# Shaping a nanobody against a Streptomyces ASCH domain

The starting design is a nanobody that rests all three CDR loops against strands and adjoining loops of its target, an ASCH domain-containing protein from an unclassified Streptomyces.

Target: MNSQSLYFHPDYLDAVRAGRKTTTVRFRDPVEAGPVSLVFELDEEVVLPGVVTQVTEKTVARLSDVDARADGFRDLAELHDRLRYHYPDIGPADTITVVHFRPVR

Starting nanobody: QVKLQESGGGLVQPGGSLRLSCASSVPVEDIDILGWYRQAPGKQRELVAGITDDGPKFYADSVKGRFTISRDDAKNTVFLQMNSLTTEDTAVYYCNALEFTGDDDAEYWGQGTQVTVSS

A model of the two together, with the target as the first chain:
Amino acid sequence: MNSQSLYFHPDYLDAVRAGRKTTTVRFRDPVEAGPVSLVFELDEEVVLPGVVTQVTEKTVARLSDVDARADGFRDLAELHDRLRYHYPDIGPADTITVVHFRPVR
Amino acid sequence: QVKLQESGGGLVQPGGSLRLSCASSVPVEDIDILGWYRQAPGKQRELVAGITDDGPKFYADSVKGRFTISRDDAKNTVFLQMNSLTTEDTAVYYCNALEFTGDDDAEYWGQGTQVTVSS
Repeated sequence: MNSQSLYFHPDYLDAVRAGRKTTTVRFRDPVEAGPVSLVFELDEEVVLPGVVTQVTEKTVARLSDVDARADGFRDLAELHDRLRYHYPDIGPADTITVVHFRPVR
Repeated sequence: QVKLQESGGGLVQPGGSLRLSCASSVPVEDIDILGWYRQAPGKQRELVAGITDDGPKFYADSVKGRFTISRDDAKNTVFLQMNSLTTEDTAVYYCNALEFTGDDDAEYWGQGTQVTVSS
């Protein structure tokens, strides 16, 4: 098996399985296309086989409602709140990575 | 067990093209992810390209736009078309198959085919 993993808060497991979350936005976290383990951790680990199909870059300022919905959120405001929670010093000029992925099976 | 057999490697000048083939002992539509990896001397094996059973393709940034993965289900074969080759593409190229069974995922490799890009 390949060595790349993407880690997610367990609350996203259902959205990922259902195809409602097809991207994850990352900051300072290099990701490459290819096979990946999708790892959901709390008390017990759930690992889904997956694939990263595309990796693109943009600034925070260029994120949109479409990006937010692909990331599993209702709108851009929710995505921004999520980013500020995880990256308190993130700003509109910072470059983020939009990682396109899906589970395999 | 999946057996993979590569062919098509060789010596080519910069700017040239090669097409690699990988024959599978099982139907390629039954393999979850088929891929090509490469390993240059002194480097780690790296992804080049892959294709999922339902069709989506993916590529390493270094080859995007120059290489194309494809498959022919009738021939149980996956291909890598390599165009605009440079000396940095010199490596042994390996075919790879991933099967996810729920309990014990399986990964299979071919023996490799050498690609050398040299003027």

All structures and binding effects here are computed, not measured. Numbering is sequential along each chain and follows no antibody scheme.

In CDR1, D32 meets target V104, and I33 meets target P35 and V104. In CDR2, D54 forms a salt bridge with target R102, while F58 covers target A33, G34, P35, V51 and T53. CDR3 places L98 against target P35, F100 against target P49 and V104, and D105 and E107 at target M1.

## 1. F58Q, F100Y and E107F

This triple mutant has far weaker predicted binding than the starting design. It adopts no reliable pose, so its contacts cannot be read. Losing the F58 ring is a plausible cause, but the three effects cannot be separated.

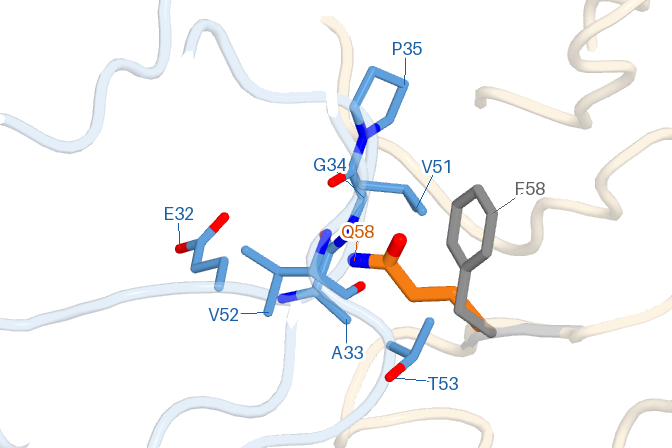
F58Q is overlaid on the starting pose near target A33, P35, V51 and T53, with the old side chain gray, the new one orange and target residues blue. Here and below, any dashes link polar atoms that lie close in one sampled model; the description keeps to bonds found in a majority of the models.

## 2. D105E

Predicted binding is essentially unchanged by D105E, and the starting design remains the running best. Aspartate lies against target M1, whereas the longer glutamate only grazes it, suggesting that this contact contributes little.

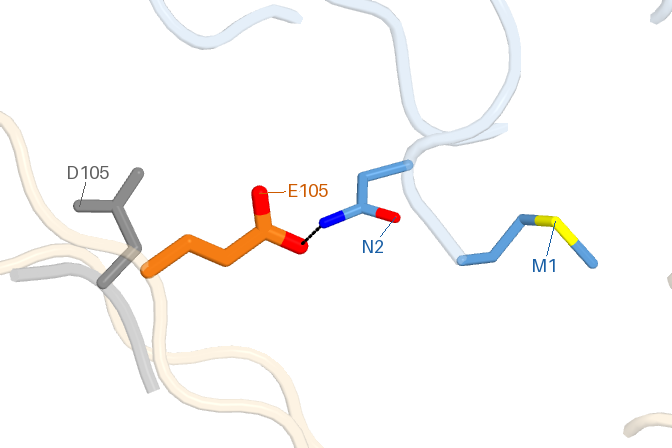
D105E is shown beside target M1 and N2.

## 3. F58W

The F58W mutant underperforms in silico. Tryptophan keeps the contacts with target A33, G34, V51 and T53 but loses P35. The larger indole may fit this patch less closely than a phenyl ring does.

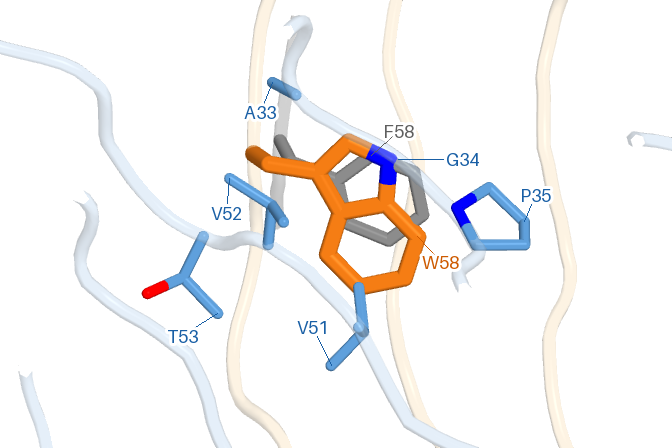
F58W appears with target A33, G34, P35, V51 and T53.

## 4. D53E, D105E and E107W

Together, these substitutions improve predicted binding, and all three enter the running best. W107 keeps its predecessor's hydrogen bond to the target M1 backbone and spreads across target M1, N2, S3 and P35. E105 now hydrogen-bonds to target S3 and S37, and the nanobody's framework residues Y37 and W109 reach target M1. Nanobody E53, like the aspartate before it, makes no lasting contact.

The broad indole surface is an attractive explanation, since D105E alone is neutral. However, E105 has new partners here, and no mutant isolates E107W.

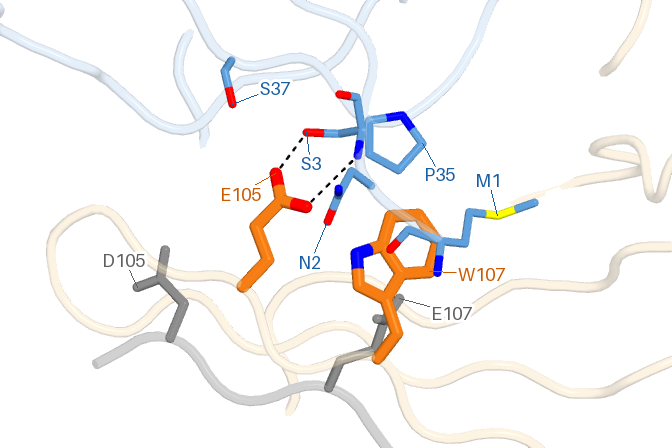
E107W and D105E are shown with target M1, N2, S3, P35 and S37.

## 5. F100V

F100V is predicted to be deleterious. Valine retains phenylalanine's contact with target P49 and also touches target V104. A few contacts form elsewhere, but nanobody E105 and W107 lose their hydrogen bonds to the target backbone. The smaller side chain may let CDR3 settle differently, loosening its hold on the target's N-terminus.

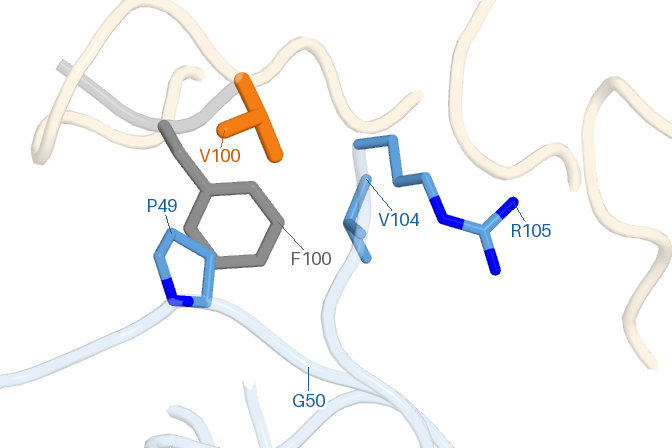
F100V is drawn near target P49, G50, V104 and R105.

## 6. P56E

With P56E, predicted binding is stronger, and the mutant becomes the running best. Proline scarcely reaches target R102, whereas glutamate forms a salt bridge with it and rests against target T53. Nanobody T52 gains a hydrogen bond to the same arginine, and I33 reaches target V51, although F58 loses target P35. A second carboxylate beside the positive guanidinium group probably accounts for the gain.

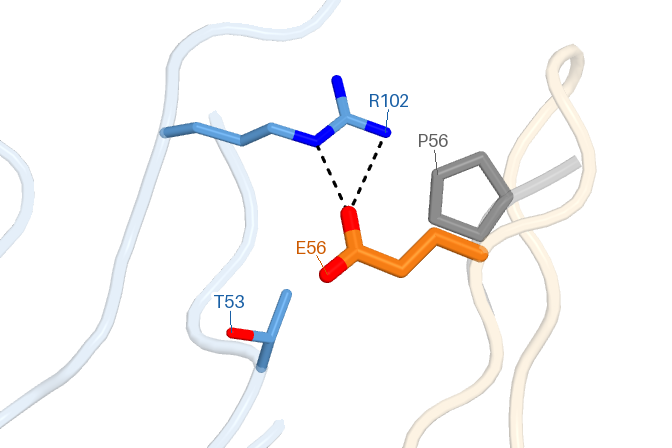
P56E is shown beside target T53 and R102.

## 7. T52W

T52W sharply reduces predicted binding. Threonine hydrogen-bonds to target R102 in the running best, but the mutant cannot be placed with confidence. A bulky indole may crowd the polar groups around that arginine.

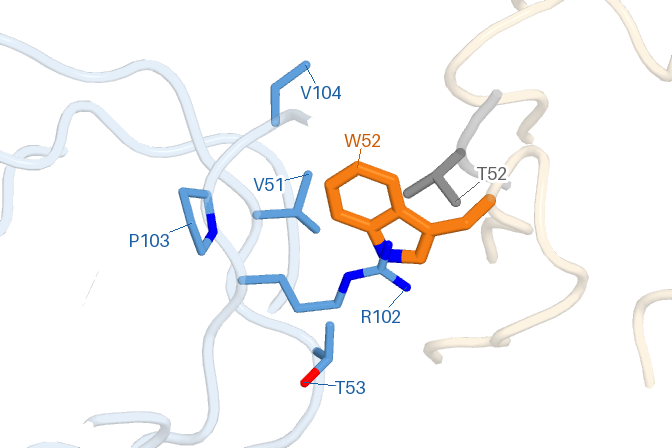
T52W appears with target V51, T53, R102 and V104.

## 8. E53F

The E53F mutant outperforms the running best in silico and replaces it. Glutamate only brushes target R105, while phenylalanine lies against both target V104 and R105. The ring presumably suits the valine's methyl groups and the arginine's long side chain, putting a nearly idle position to use.

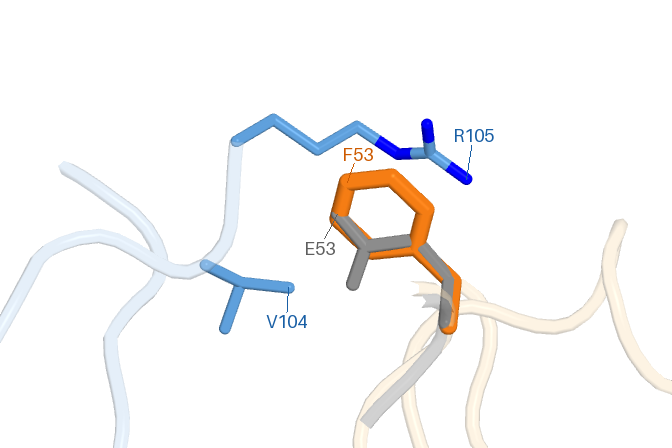
E53F is drawn beside target V104 and R105.

## 9. D32Y

Predicted binding is weaker with D32Y. In the running best, D32 forms a salt bridge with target R105, which tyrosine exchanges for contact with target V104. Nanobody I33 and F100 both lose that valine, and I33 also loses target V51. The ring appears to displace useful neighbours as well as removing a charge pair.

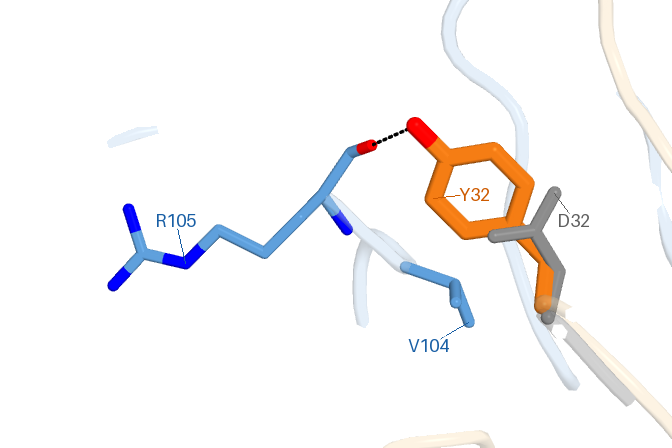
D32Y is shown with target V104 and R105.

## 10. E56S

E56S reduces predicted binding. The short, neutral serine gives up the salt bridge with target R102 and the contact with target T53. The hydrogen bond from nanobody T52 to that arginine also disappears, suggesting that these polar contacts support one another.

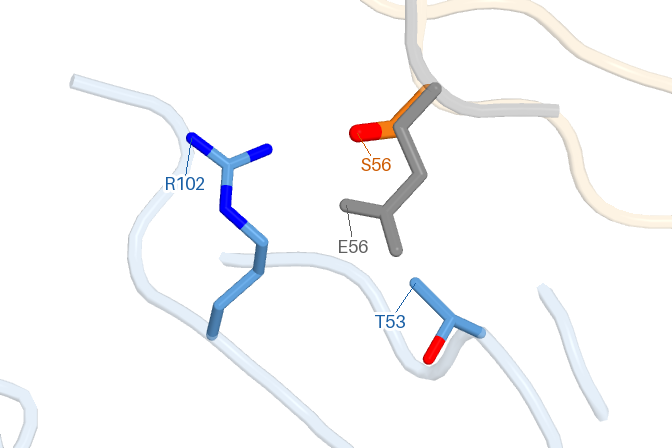
E56S appears near target T53 and R102.

## 11. F58Y, L98E and F100D

This combination underperforms by a wide margin in silico. Y58 preserves the old ring's contacts and adds target A33. E98 nearly loses target P35, D100 keeps target P49 but loses V104, and E105 no longer hydrogen-bonds to target S3. Placing carboxylates against nonpolar surface is probably costly, though no single substitution can be blamed.

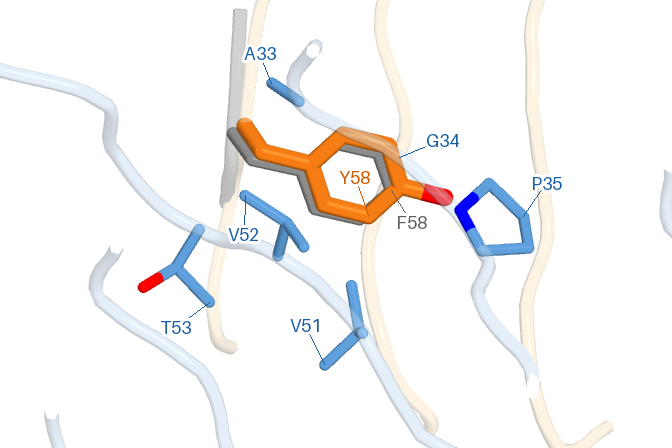
F58Y is drawn with target A33, G34, P35, V51 and T53.

## 12. E56H

The E56H substitution is predicted to be deleterious. Histidine touches target R102 and hydrogen-bonds to it, but the salt bridge and the contact with target T53 are gone. As with serine, nanobody T52 loses its hydrogen bond. Both results suggest that position 56 needs negative charge as well as polarity.

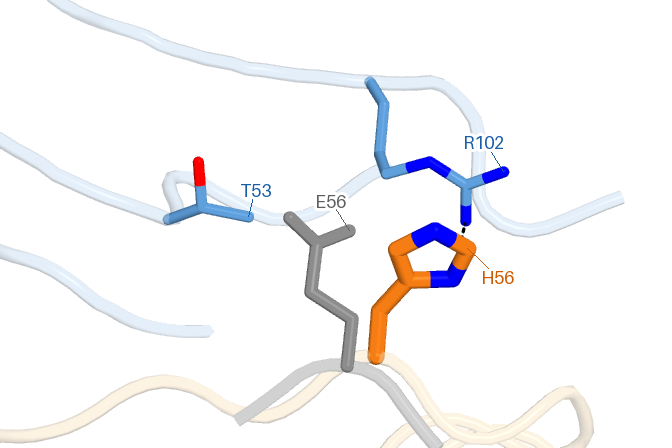
E56H is shown beside target T53 and R102.

## 13. D54L

Predicted binding is reduced by D54L. Aspartate forms a salt bridge with target R102, whereas leucine hardly meets it, and nanobody T52 again loses its hydrogen bond. The acid at nanobody position 56 apparently cannot compensate.

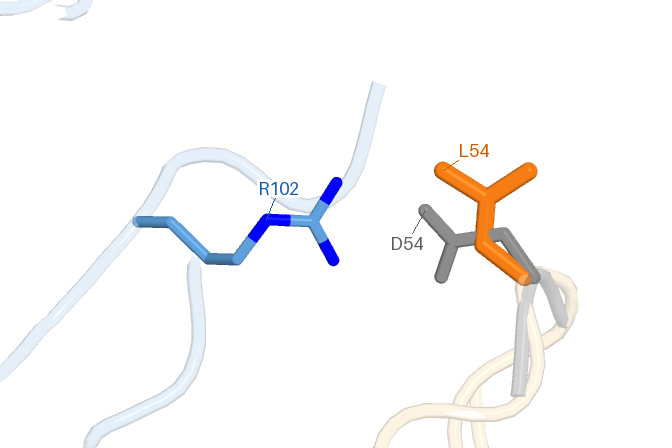
D54L appears next to target R102.

## 14. D30E, F58T and F100I

These three substitutions make predicted binding much weaker. The pose shifts, and T58 touches only target A33, abandoning the patch that phenylalanine covers. I100 meets target V47 and P49 in place of P49 and V104. E30 gains a backbone hydrogen bond with target R105, which aspartate only skims. Losing two aromatic anchors may explain the shift, although neither is isolated here.

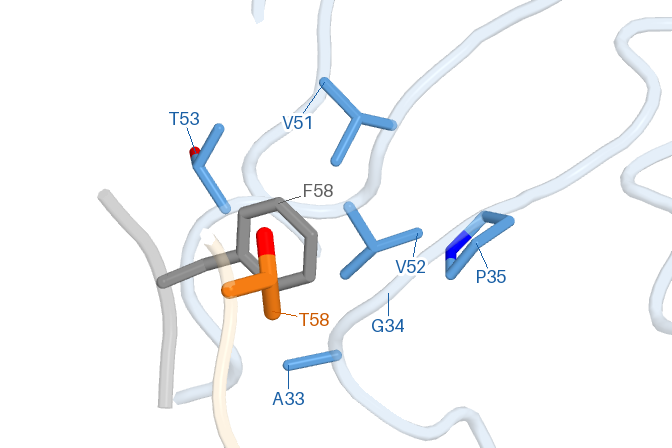
F58T is shown with target A33, G34, P35, V51 and T53.

## 15. Y59F

Y59F is predicted to be neutral and is not carried forward. Either ring makes only glancing contact with target A33, so the hydroxyl seems to matter little to the interface.

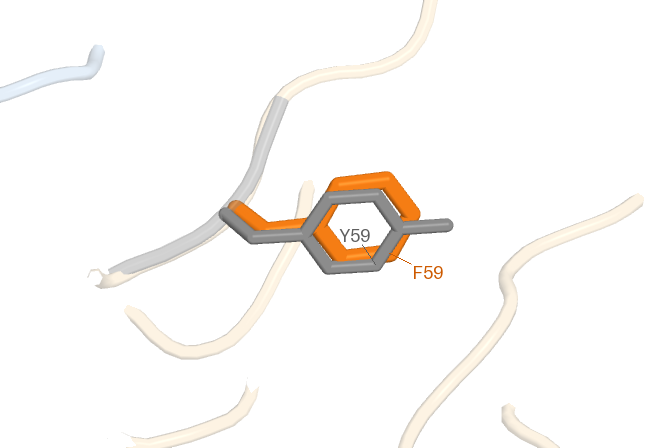
Y59F is shown with no target residue close enough to be drawn.

## 16. T52I, F53T and W107Q

This mutant is predicted to be strongly deleterious. Nanobody I52 touches target V51 and R102 but lacks threonine's hydrogen bond. Threonine at nanobody position 53 loses the contacts with target V104 and R105. Q107 retains just a faint contact with target M1, and nanobody E105 loses its hydrogen bonds to target S3. Several parts of the interface erode together, so their shares of the loss are unknown.

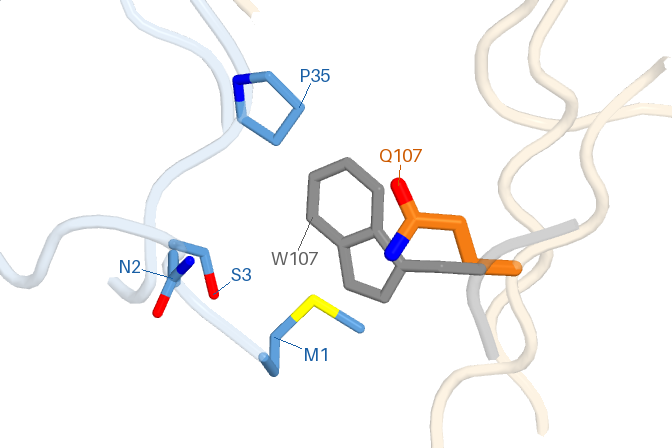
W107Q is drawn near target M1, N2, S3 and P35.

## The final design

The best design overall is mutant 8, which carries D53F, P56E, D105E and E107W relative to the start. Its predicted binding is far stronger than that of the starting design, and its interface is modelled with confidence.

Final nanobody: QVKLQESGGGLVQPGGSLRLSCASSVPVEDIDILGWYRQAPGKQRELVAGITFDGEKFYADSVKGRFTISRDDAKNTVFLQMNSLTTEDTAVYYCNALEFTGDDEAWYWGQGTQVTVSS

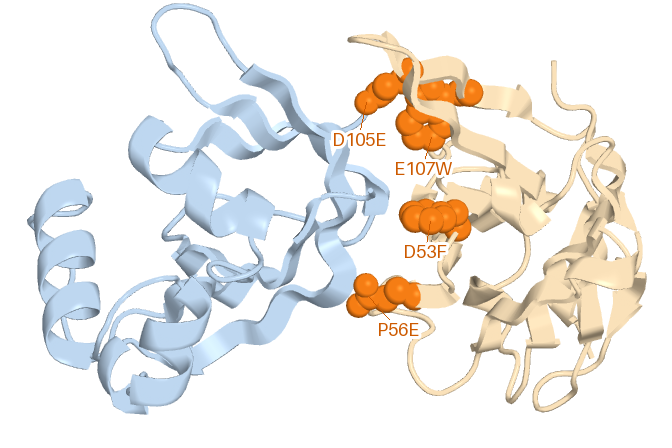
The final complex shows the target in pale blue and the nanobody in pale orange, with side chains that differ from the start as orange spheres.

## What this target wants

The predictions favor acids facing the target's arginines. Nanobody D54 and E56 pair with target R102, supported by a hydrogen bond from the small, polar T52, while nanobody D32 pairs with target R105.

Elsewhere they mostly favor hydrophobic side chains. Phenylalanine suits nanobody position 58 over target G34, P35, V51 and T53, position 100 against target P49 and V104, and position 53 against target V104 and R105. Nanobody I33 and L98 add aliphatic contact around target P35. At the target's N-terminus, the favored arrangement combines a broad ring at nanobody position 107 with a hydrogen-bonding glutamate at 105.

The predictions argue against removing the acids at nanobody positions 32, 54 or 56, placing tryptophan at 52 or 58, or shrinking F100 to valine. Less directly, the combined mutants warn against replacing hydrophobic contacts with polar or charged groups.